An arginine projects from a helix of the target, a DUF600 family protein from Microbacterium, offering both a positive charge and a long aliphatic stem. Around it lie acidic and hydrophobic helical residues, neighboring strands and a short loop. The binder is a nanobody, numbered sequentially along its chain. All structures, gains and losses described here come from computation, not measurement.

Target sequence: MSSDVTADLIRALIENMKGASDDWETLAMVIDFSGGRFSGTHGYAYAPSGVISAVASRPSAIRPAVNAYIEDHYQPGAALPVAILVQFDRTKGEFEVTFEDSDASRWKVTPANIDEIREKLRPSFA

Starting nanobody: QVQLQESGGGLVQAGGSLRLSCAASGRTSSIKVMGWFRQAPGKEREFVATIRWNDGSTYYTDSVKGRFTISRDNAKNTVYLQMNSLKPDDTAVYYCAADTIYFKDVPSEGLYYYWGQGTQVTVSS

The predicted pose of the binder on its target:
């Protein structure tokens, strides 16, 4: 059996995701590495109807895929990112993965920024 | 939770035709893409054709364009590969593959999670 670590990660995030409306089309999921190790996820799913849903994927269910992704992209002992943003459009089949290495606040959601951050994270593929 | 079973392989003379079938069972409502790969003796498994379940769009490797047609029967959860103008170079084990996620990129075997056991196609000169 051959596998693609990025495809495996996206599949795990989606299959273990809670909170999305049935008609969701795009996804922005932040994988958090606070404290130097995988600690969880948060994100949003966006429907063509305009509905934006807060989503997360259960950490225990996705940990093997997250670990495999990190092992493929980082050598042992290398500094890990503080967060990884996975954006996906399931209609177009397009994705983008963005690594944040230093600014732990970049994609953090607060009561003050929730309306802005949901739009900032919205996938926009050319 | 998806099982794939190929059928329709066999021996055929060059220039002939053969139709492969792949029936899916289990959680078939989760399938978003299905396709065919093949592996000749001593070679790596290579992509042949794929079909997107939702809109029926297809993609073929260059060596089979115009000769092979992938199609689907949603009611039977089955995909077909119609192979025309067969050449000895088409001799291989043909594998059905499926996944629950559609990716736009050129298909590679790493993009497919579910696999059948394969069916032999032999094209004699």
């Amino acid at each position: 059996m051959s596998s693609d670590v990025t495809a495996d990660l996206i599949r795990a995030l989606i299959e273990n995701m809670k909170g999305a409306s049935d008609d969701w089309e795009t996804l922005a999921m932040v994988i958090d590495f606070s404290g130097g190790r995988f600690s969880g996820t948060h994100g949003y799913a966006y429907a063509p109807s305009g509905v934006i849903s807060a989503v997360a994927s259960r950490p225990s269910a996705i940990r093997p895929a997250v670990n495999a992704y990190i092992e493929d992209h980082y050598q042992p002992g290398a500094a890990l990112p503080v967060a990884i943003l996975v954006q996906f459009d399931r209609t177009k089949g397009e994705f983008e993965v963005t690594f944040e290495d230093s600014d732990a606040s970049r994609w953090k959601v607060t009561p003050a920024n929730i309306d802005e951050i949901r739009e900032k994270l919205r996938p926009s593929f050319a | 939770q998806v099982q794939l079973q190929e059928s329709g392989g066999g021996l055929v003379q060059a220039g002939g035709s053969l139709r492969l079938s792949c029936a899916a069972s289990g959680r078939t409502s989760s399938i978003k893409v299905m396709g065919w790969f093949r592996q000749a003796p001593g070679k790596e498994r290579e992509f042949v054709a794929t079909i997107r379940w939702n809109d029926g769009s297809t993609y073929y490797t260059d060596s089979v364009k115009g000769r092979f047609t992938i199609s689907r029967d949603n009611a039977k959860n089955t995909v077909y590969l119609q192979m025309n103008s067969l050449k000895p170079d088409d001799t291989a084990v043909y594998y059905c593959a499926a996944d629950t996620i559609y990716f736009k990129d050129v298909p590679s075997e790493g993009l497919y999670y579910y696999w059948g056991q394969g069916t032999q196609v032999t094209v004699s000169s």

Each variant is built on and compared with the template, the best design so far.

## Variant 1

F103Q+D105K+E109H is predicted to destabilize the complex severely, leaving no reliable pose. In the template, CDR3 residue F103 rests against target A7, I10, F88 and F95, while D105 and E109 only graze the target. A polar amide in that hydrophobic patch is the likeliest cause, though it is not tested alone.

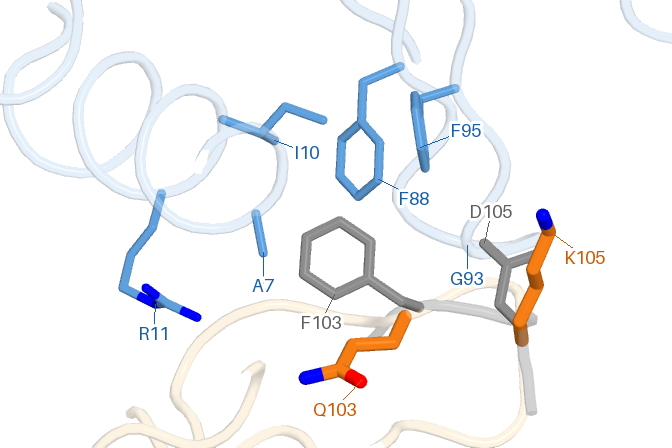
F103Q+D105K laid onto the template's pose near target A7, I10, F88 and F95, with old side chains gray, new ones orange and target residues blue. Throughout, dashed lines are the polar contacts of just the one model drawn; the text goes by what most predictions agree on, which may be fewer bonds.

## Variant 2

With I101L+Y102L+G110Q, the modelled interface deteriorates sharply and the placement becomes uncertain. The template's I101 contacts target R11, I14 and F88, Y102 covers K92 and G93, and G110 makes a backbone hydrogen bond with D4. Altered shape at any of these points could be responsible.

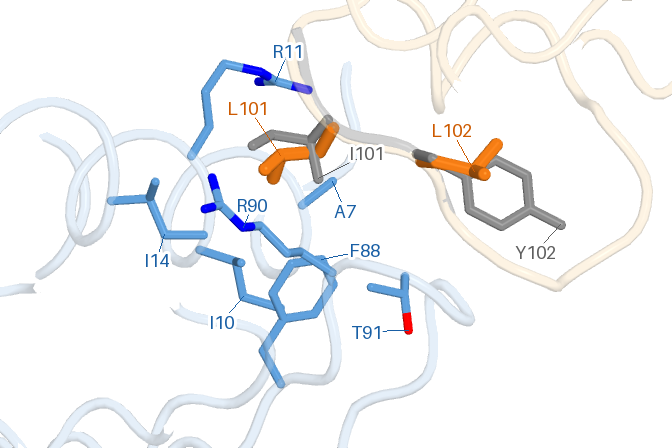
I101L+Y102L near target R11, I14, F88 and T91.

## Variant 3

R52L+Y102R+Y113E is computed to be highly unfavorable, with no dependable pose. It removes the CDR2 arginine that bonds to the backbone of target T91 and the tyrosine lying against target R11. It also puts a positive charge beside target K92, where repulsion is plausible.

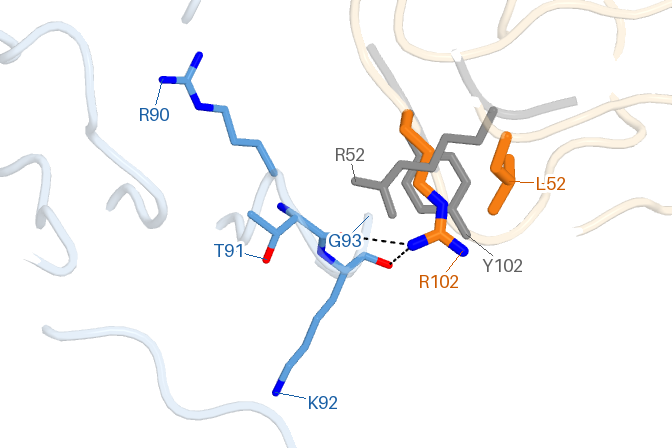
Y102R+R52L beside target R90, T91, K92 and G93.

## Variant 4

R52T+G110R+L111H is predicted to stabilize the complex and becomes the template. The pose shifts. R110 trades glycine's backbone bond for packing on target D4 and a salt bridge with D8. Where leucine only leaned on D4, H111 hydrogen-bonds to its side chain and backbone, contacts A7 and D8, and bonds to R11 through its own backbone.

Binder F103 gains contact with R11, and V106 with S3 and D4. These polar and packing gains on the helix apparently outweigh the loss of position 52's bond to T91, T100's bond to E15 and K104's packing on E94.

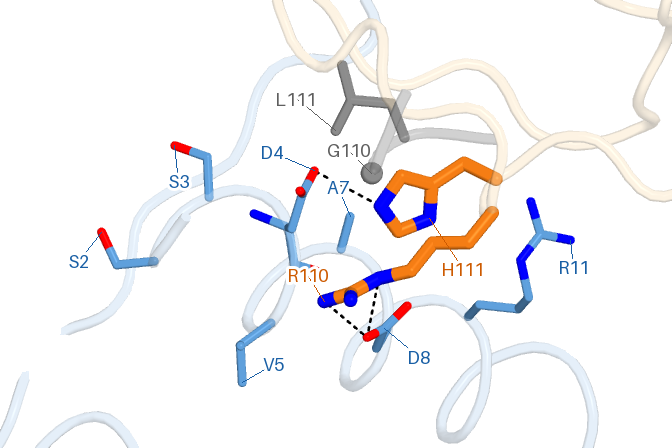
L111H+G110R against target D4, A7, D8 and R11.

## Variant 5

The modelled interface deteriorates greatly with Y102D+K104G+R110G+Y113F, and no credible pose emerges. The binder gives up the salt bridges from K104 to target E94 and from R110 to D8, along with the ring over K92 and G93. Y113 has no stable contact in this template, so its replacement probably matters less.

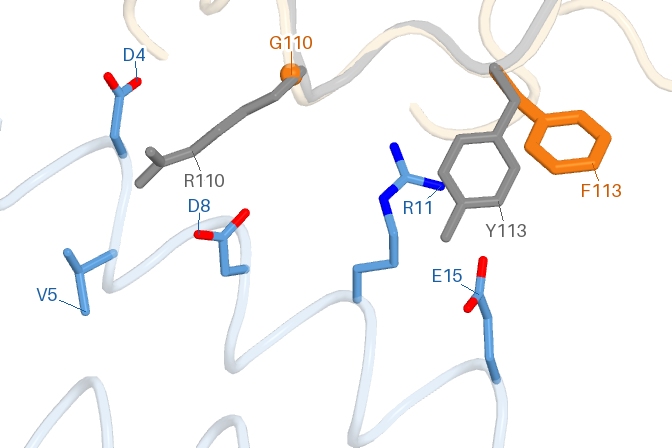
Y113F+R110G laid onto the template's pose near target D4, D8, R11 and E15.

## Variant 6

S29F+N54S+Y102F is computed to be strongly unfavorable, and the binder cannot be placed reliably. In the template, N54 bonds to the backbone of target T91, Y102 lies on K92 and G93, and CDR1 residue S29 makes no lasting contact. These contacts do not identify the cause.

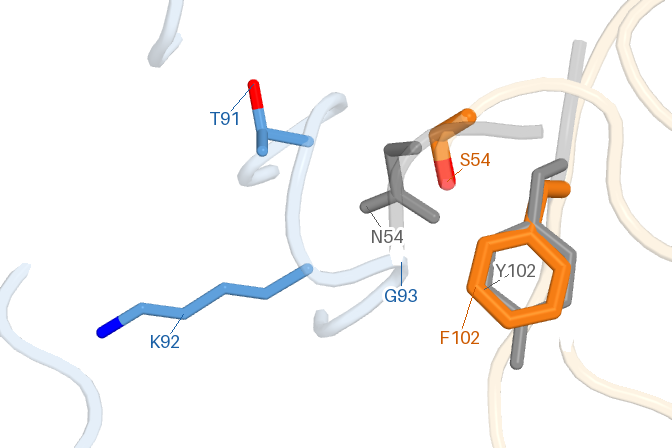
Y102F+N54S beside target T91, K92 and G93.

## Variant 7

D99E+V106L+S108T+Y113Q is predicted to destabilize the complex. E99 keeps the salt bridge with target R11, Q113 reaches the same residue, and position 108 still only brushes D4. L106, however, loses valine's contacts with S3, D4 and F95, and both F103 and H111 lose some of their hold on the helix. The longer leucine may fit poorly between helix and strand.

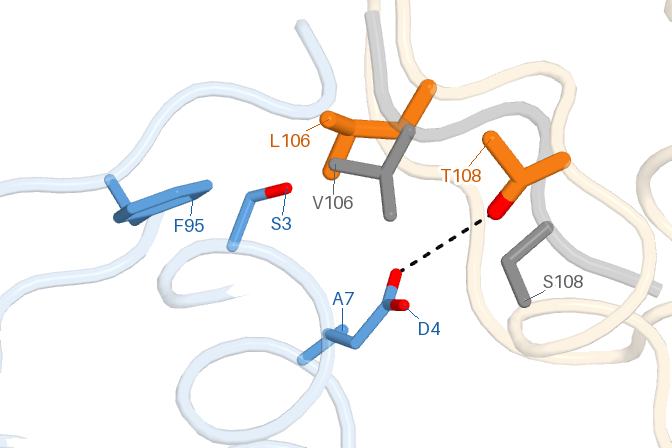
V106L+S108T near target S3, D4, A7 and F95.

## Variant 8

N54D+D99K+Y113N is computed to be very unfavorable and yields no trustworthy pose. D99K turns the salt-bridge partner of target R11 into a like charge, the most evident liability. N54D may also disturb the bond to the backbone of target T91, since aspartate cannot ordinarily donate a hydrogen bond.

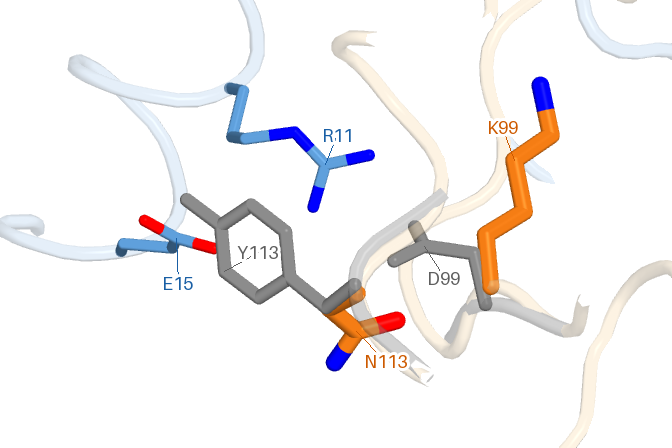
Y113N+D99K laid onto the template's pose near target R11 and E15.

## Variant 9

S29F+Y102F is predicted to destabilize the complex greatly, again without a reliable pose. Retaining N54 therefore does not rescue variant 6. The cause could be the lost hydroxyl near target K92 and G93 or the added bulk in CDR1.

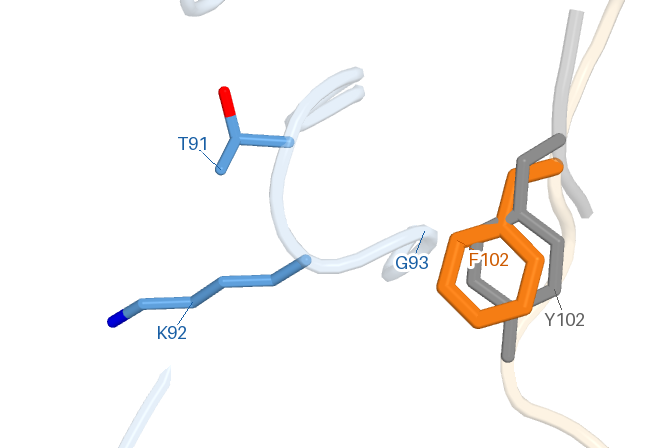
Y102F near target T91, K92 and G93.

## Variant 10

N54S+Y102F leaves the modelled interface about as good as before, and the template is retained. F102 covers target K92 and G93 as tyrosine does. S54 preserves the bond to T91 and adds packing there, while H111 loses its bond to the D4 backbone. Variant 6 differs only by S29F, which implicates that replacement, although target contacts do not explain why.

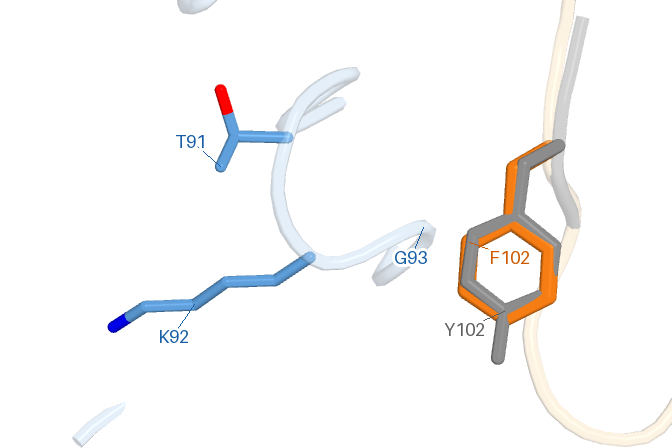
Y102F alongside target T91, K92 and G93.

## Variant 11

Y102F+K104R+V106A+R110G is computed to be markedly unfavorable, with no convincing placement. K104R keeps the charge facing target E94, but V106A shortens a side chain contacting S3, D4 and F95, and R110G removes the bridge to D8. As F102 is tolerated in variant 10, suspicion falls on the other replacements.

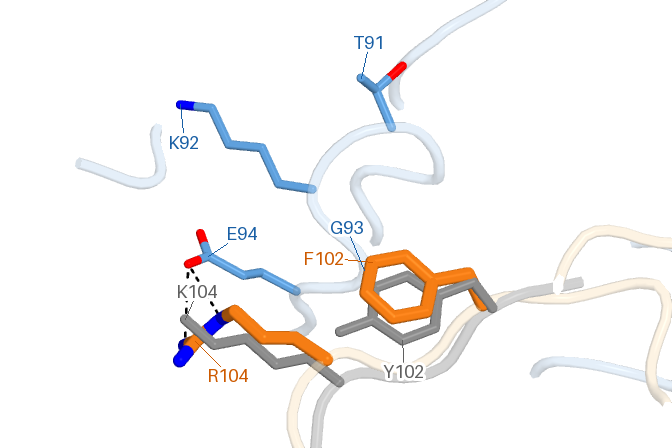
K104R+Y102F near target K92, G93 and E94.

## Variant 12

The modelled interface improves with S108G+Y113S, and both replacements are carried forward. G108, like serine, only skims target D4, and S113 lightly touches R11 where tyrosine had no stable contact. H111 actually loses packing on A7 and D8 and its bond to the D4 backbone, so the contacts do not explain the gain.

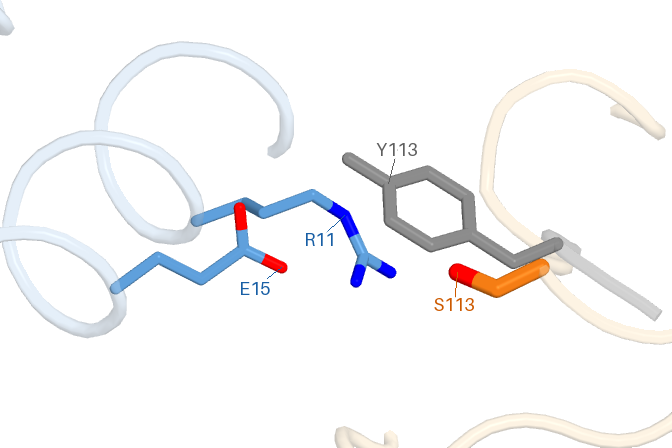
Y113S near target R11 and E15.

## Variant 13

N54S+Y102F+G108S is predicted to stabilize the complex and gives the next template. S54 again adds packing to its bond with target T91, and F102 stays on K92 and G93. H111 regains A7, while F103 loses R11. With serine restored at 108, the sequence differs from variant 10 only by Y113S, suggesting that the smaller residue helps in this setting.

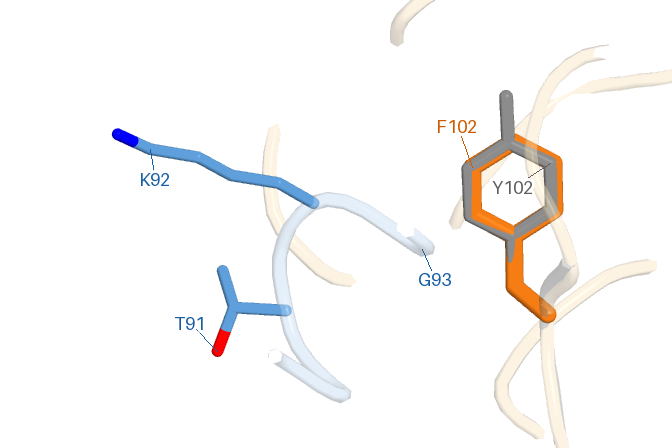
Y102F next to target T91, K92 and G93.

## Variant 14

Under I101V+R110G+H111S, the modelled interface deteriorates substantially. V101 still contacts target R11, I14 and F88, but G110 loses the bridge to D8, and S111 keeps only the backbone bond to R11. S54's bond to T91 and V106's packing on D4 also disappear, though T100 regains E15. The weakened hold on the helix's aspartates is the probable explanation.

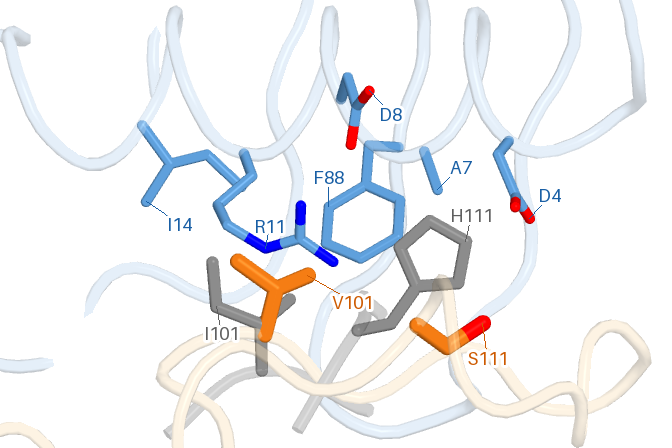
I101V+H111S near target D4, A7, R11, I14 and F88.

## Variant 15

D99E+F102L+R110K is computed to be highly unfavorable, leaving the pose unresolved. The charges facing target R11 and D8 are conserved, but their geometry changes, and the ring over K92 and G93 is lost. Matching charge and hydrophobicity alone appears insufficient.

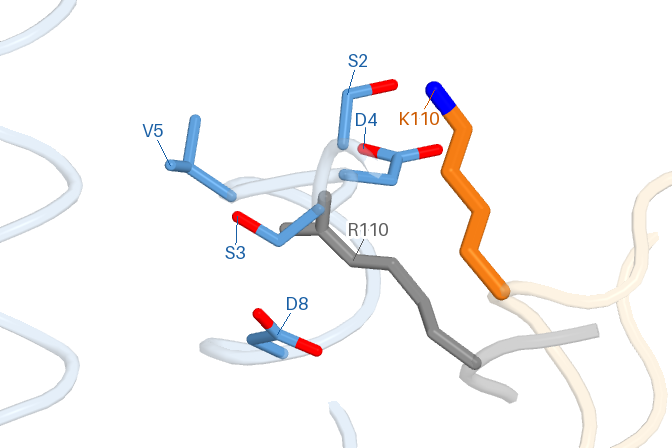
R110K near target S3, D4, V5 and D8.

## Variant 16

K104S+V106P+R110G+H111M is predicted to destabilize the complex heavily, and no pose is well supported. The replacements remove the side chains that pair with target E94, D8 and D4. Proline may additionally constrain CDR3 where V106 meets target S3, D4 and F95.

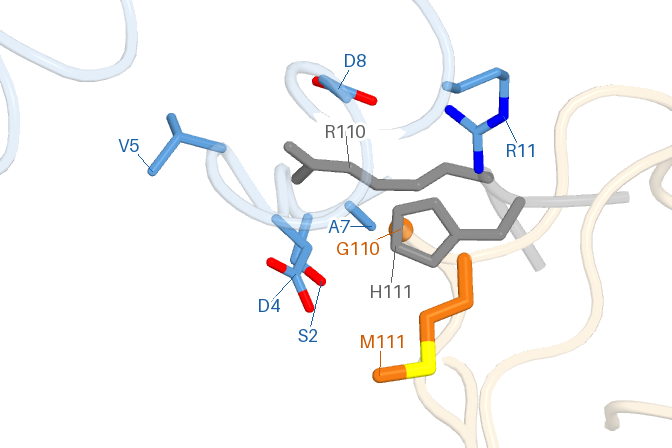
H111M+R110G near target D4, A7, D8 and R11.

## Variant 17

K32A+D105G+P107T+E109K is computed to be favorable and becomes the template. None of the new residues contacts the target steadily. K32A removes a CDR1 charge close to target R90, plausibly relieving repulsion, and the other replacements make CDR3 less acidic and perhaps more flexible. F103 regains target R11 and V106 loses D4. No replacement can be credited individually.

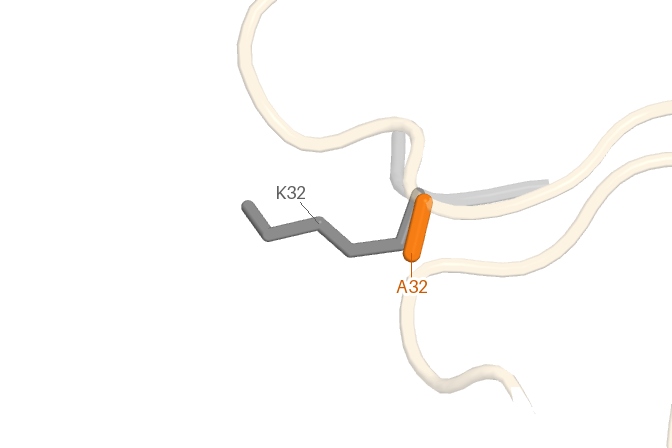
K32A, with no target residue close enough to be drawn.

## Variant 18

The modelled interface deteriorates sharply with T100V+I101L+F103V+S108Q. V100 loses a faint contact with target R11, while L101 keeps isoleucine's partners. V103 still meets A7, I10, F88 and F95 but no longer reaches R11, and V106 loses F95. New contacts with D4, including those of Q108, do not compensate, and R110 loses its bond to the D4 backbone. Valine may underfill the hydrophobic patch.

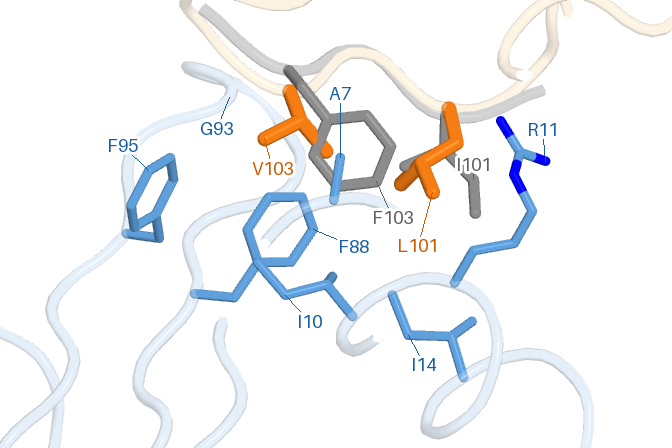
F103V+I101L against target A7, I10, R11, I14, F88 and F95.

## The resulting interface

The best design is variant 17, which carries K32A+R52T+N54S+Y102F+D105G+P107T+E109K+G110R+L111H+Y113S. Its interface is confidently modelled and predicted to be far better than that of the start.

Final nanobody: QVQLQESGGGLVQAGGSLRLSCAASGRTSSIAVMGWFRQAPGKEREFVATITWSDGSTYYTDSVKGRFTISRDNAKNTVYLQMNSLKPDDTAVYYCAADTIFFKGVTSKRHYSYWGQGTQVTVSS

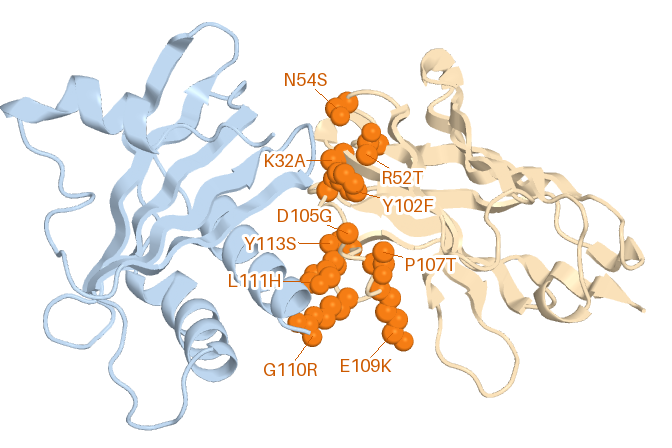
The whole final complex, with the target pale blue, the binder pale orange and side chains that differ from the start as orange spheres.

The predictions favor a hydrophobic CDR3 center: a branched aliphatic residue at 101 against target R11, I14 and F88, phenylalanine at 103 against A7, I10, R11, F88 and F95, and a compact valine at 106 against S3, A7 and F95. Either tyrosine or phenylalanine at 102 suits target K92 and G93.

Around this center they favor complementary polar groups. Binder D99 pairs with R11, K104 with E94 and the G93 backbone, and R110 with D8. H111 hydrogen-bonds to D4 and R11, and a small donor at 54 meets the T91 backbone. A small residue at 113 also appears helpful.

The predictions argue against bulk at 29, a smaller or polar residue at 103, loss of the ring at 102, removal of the side chains facing D4 and D8, and positive charge beside target R11, R90 or K92. Most of these preferences are inferred from combined replacements.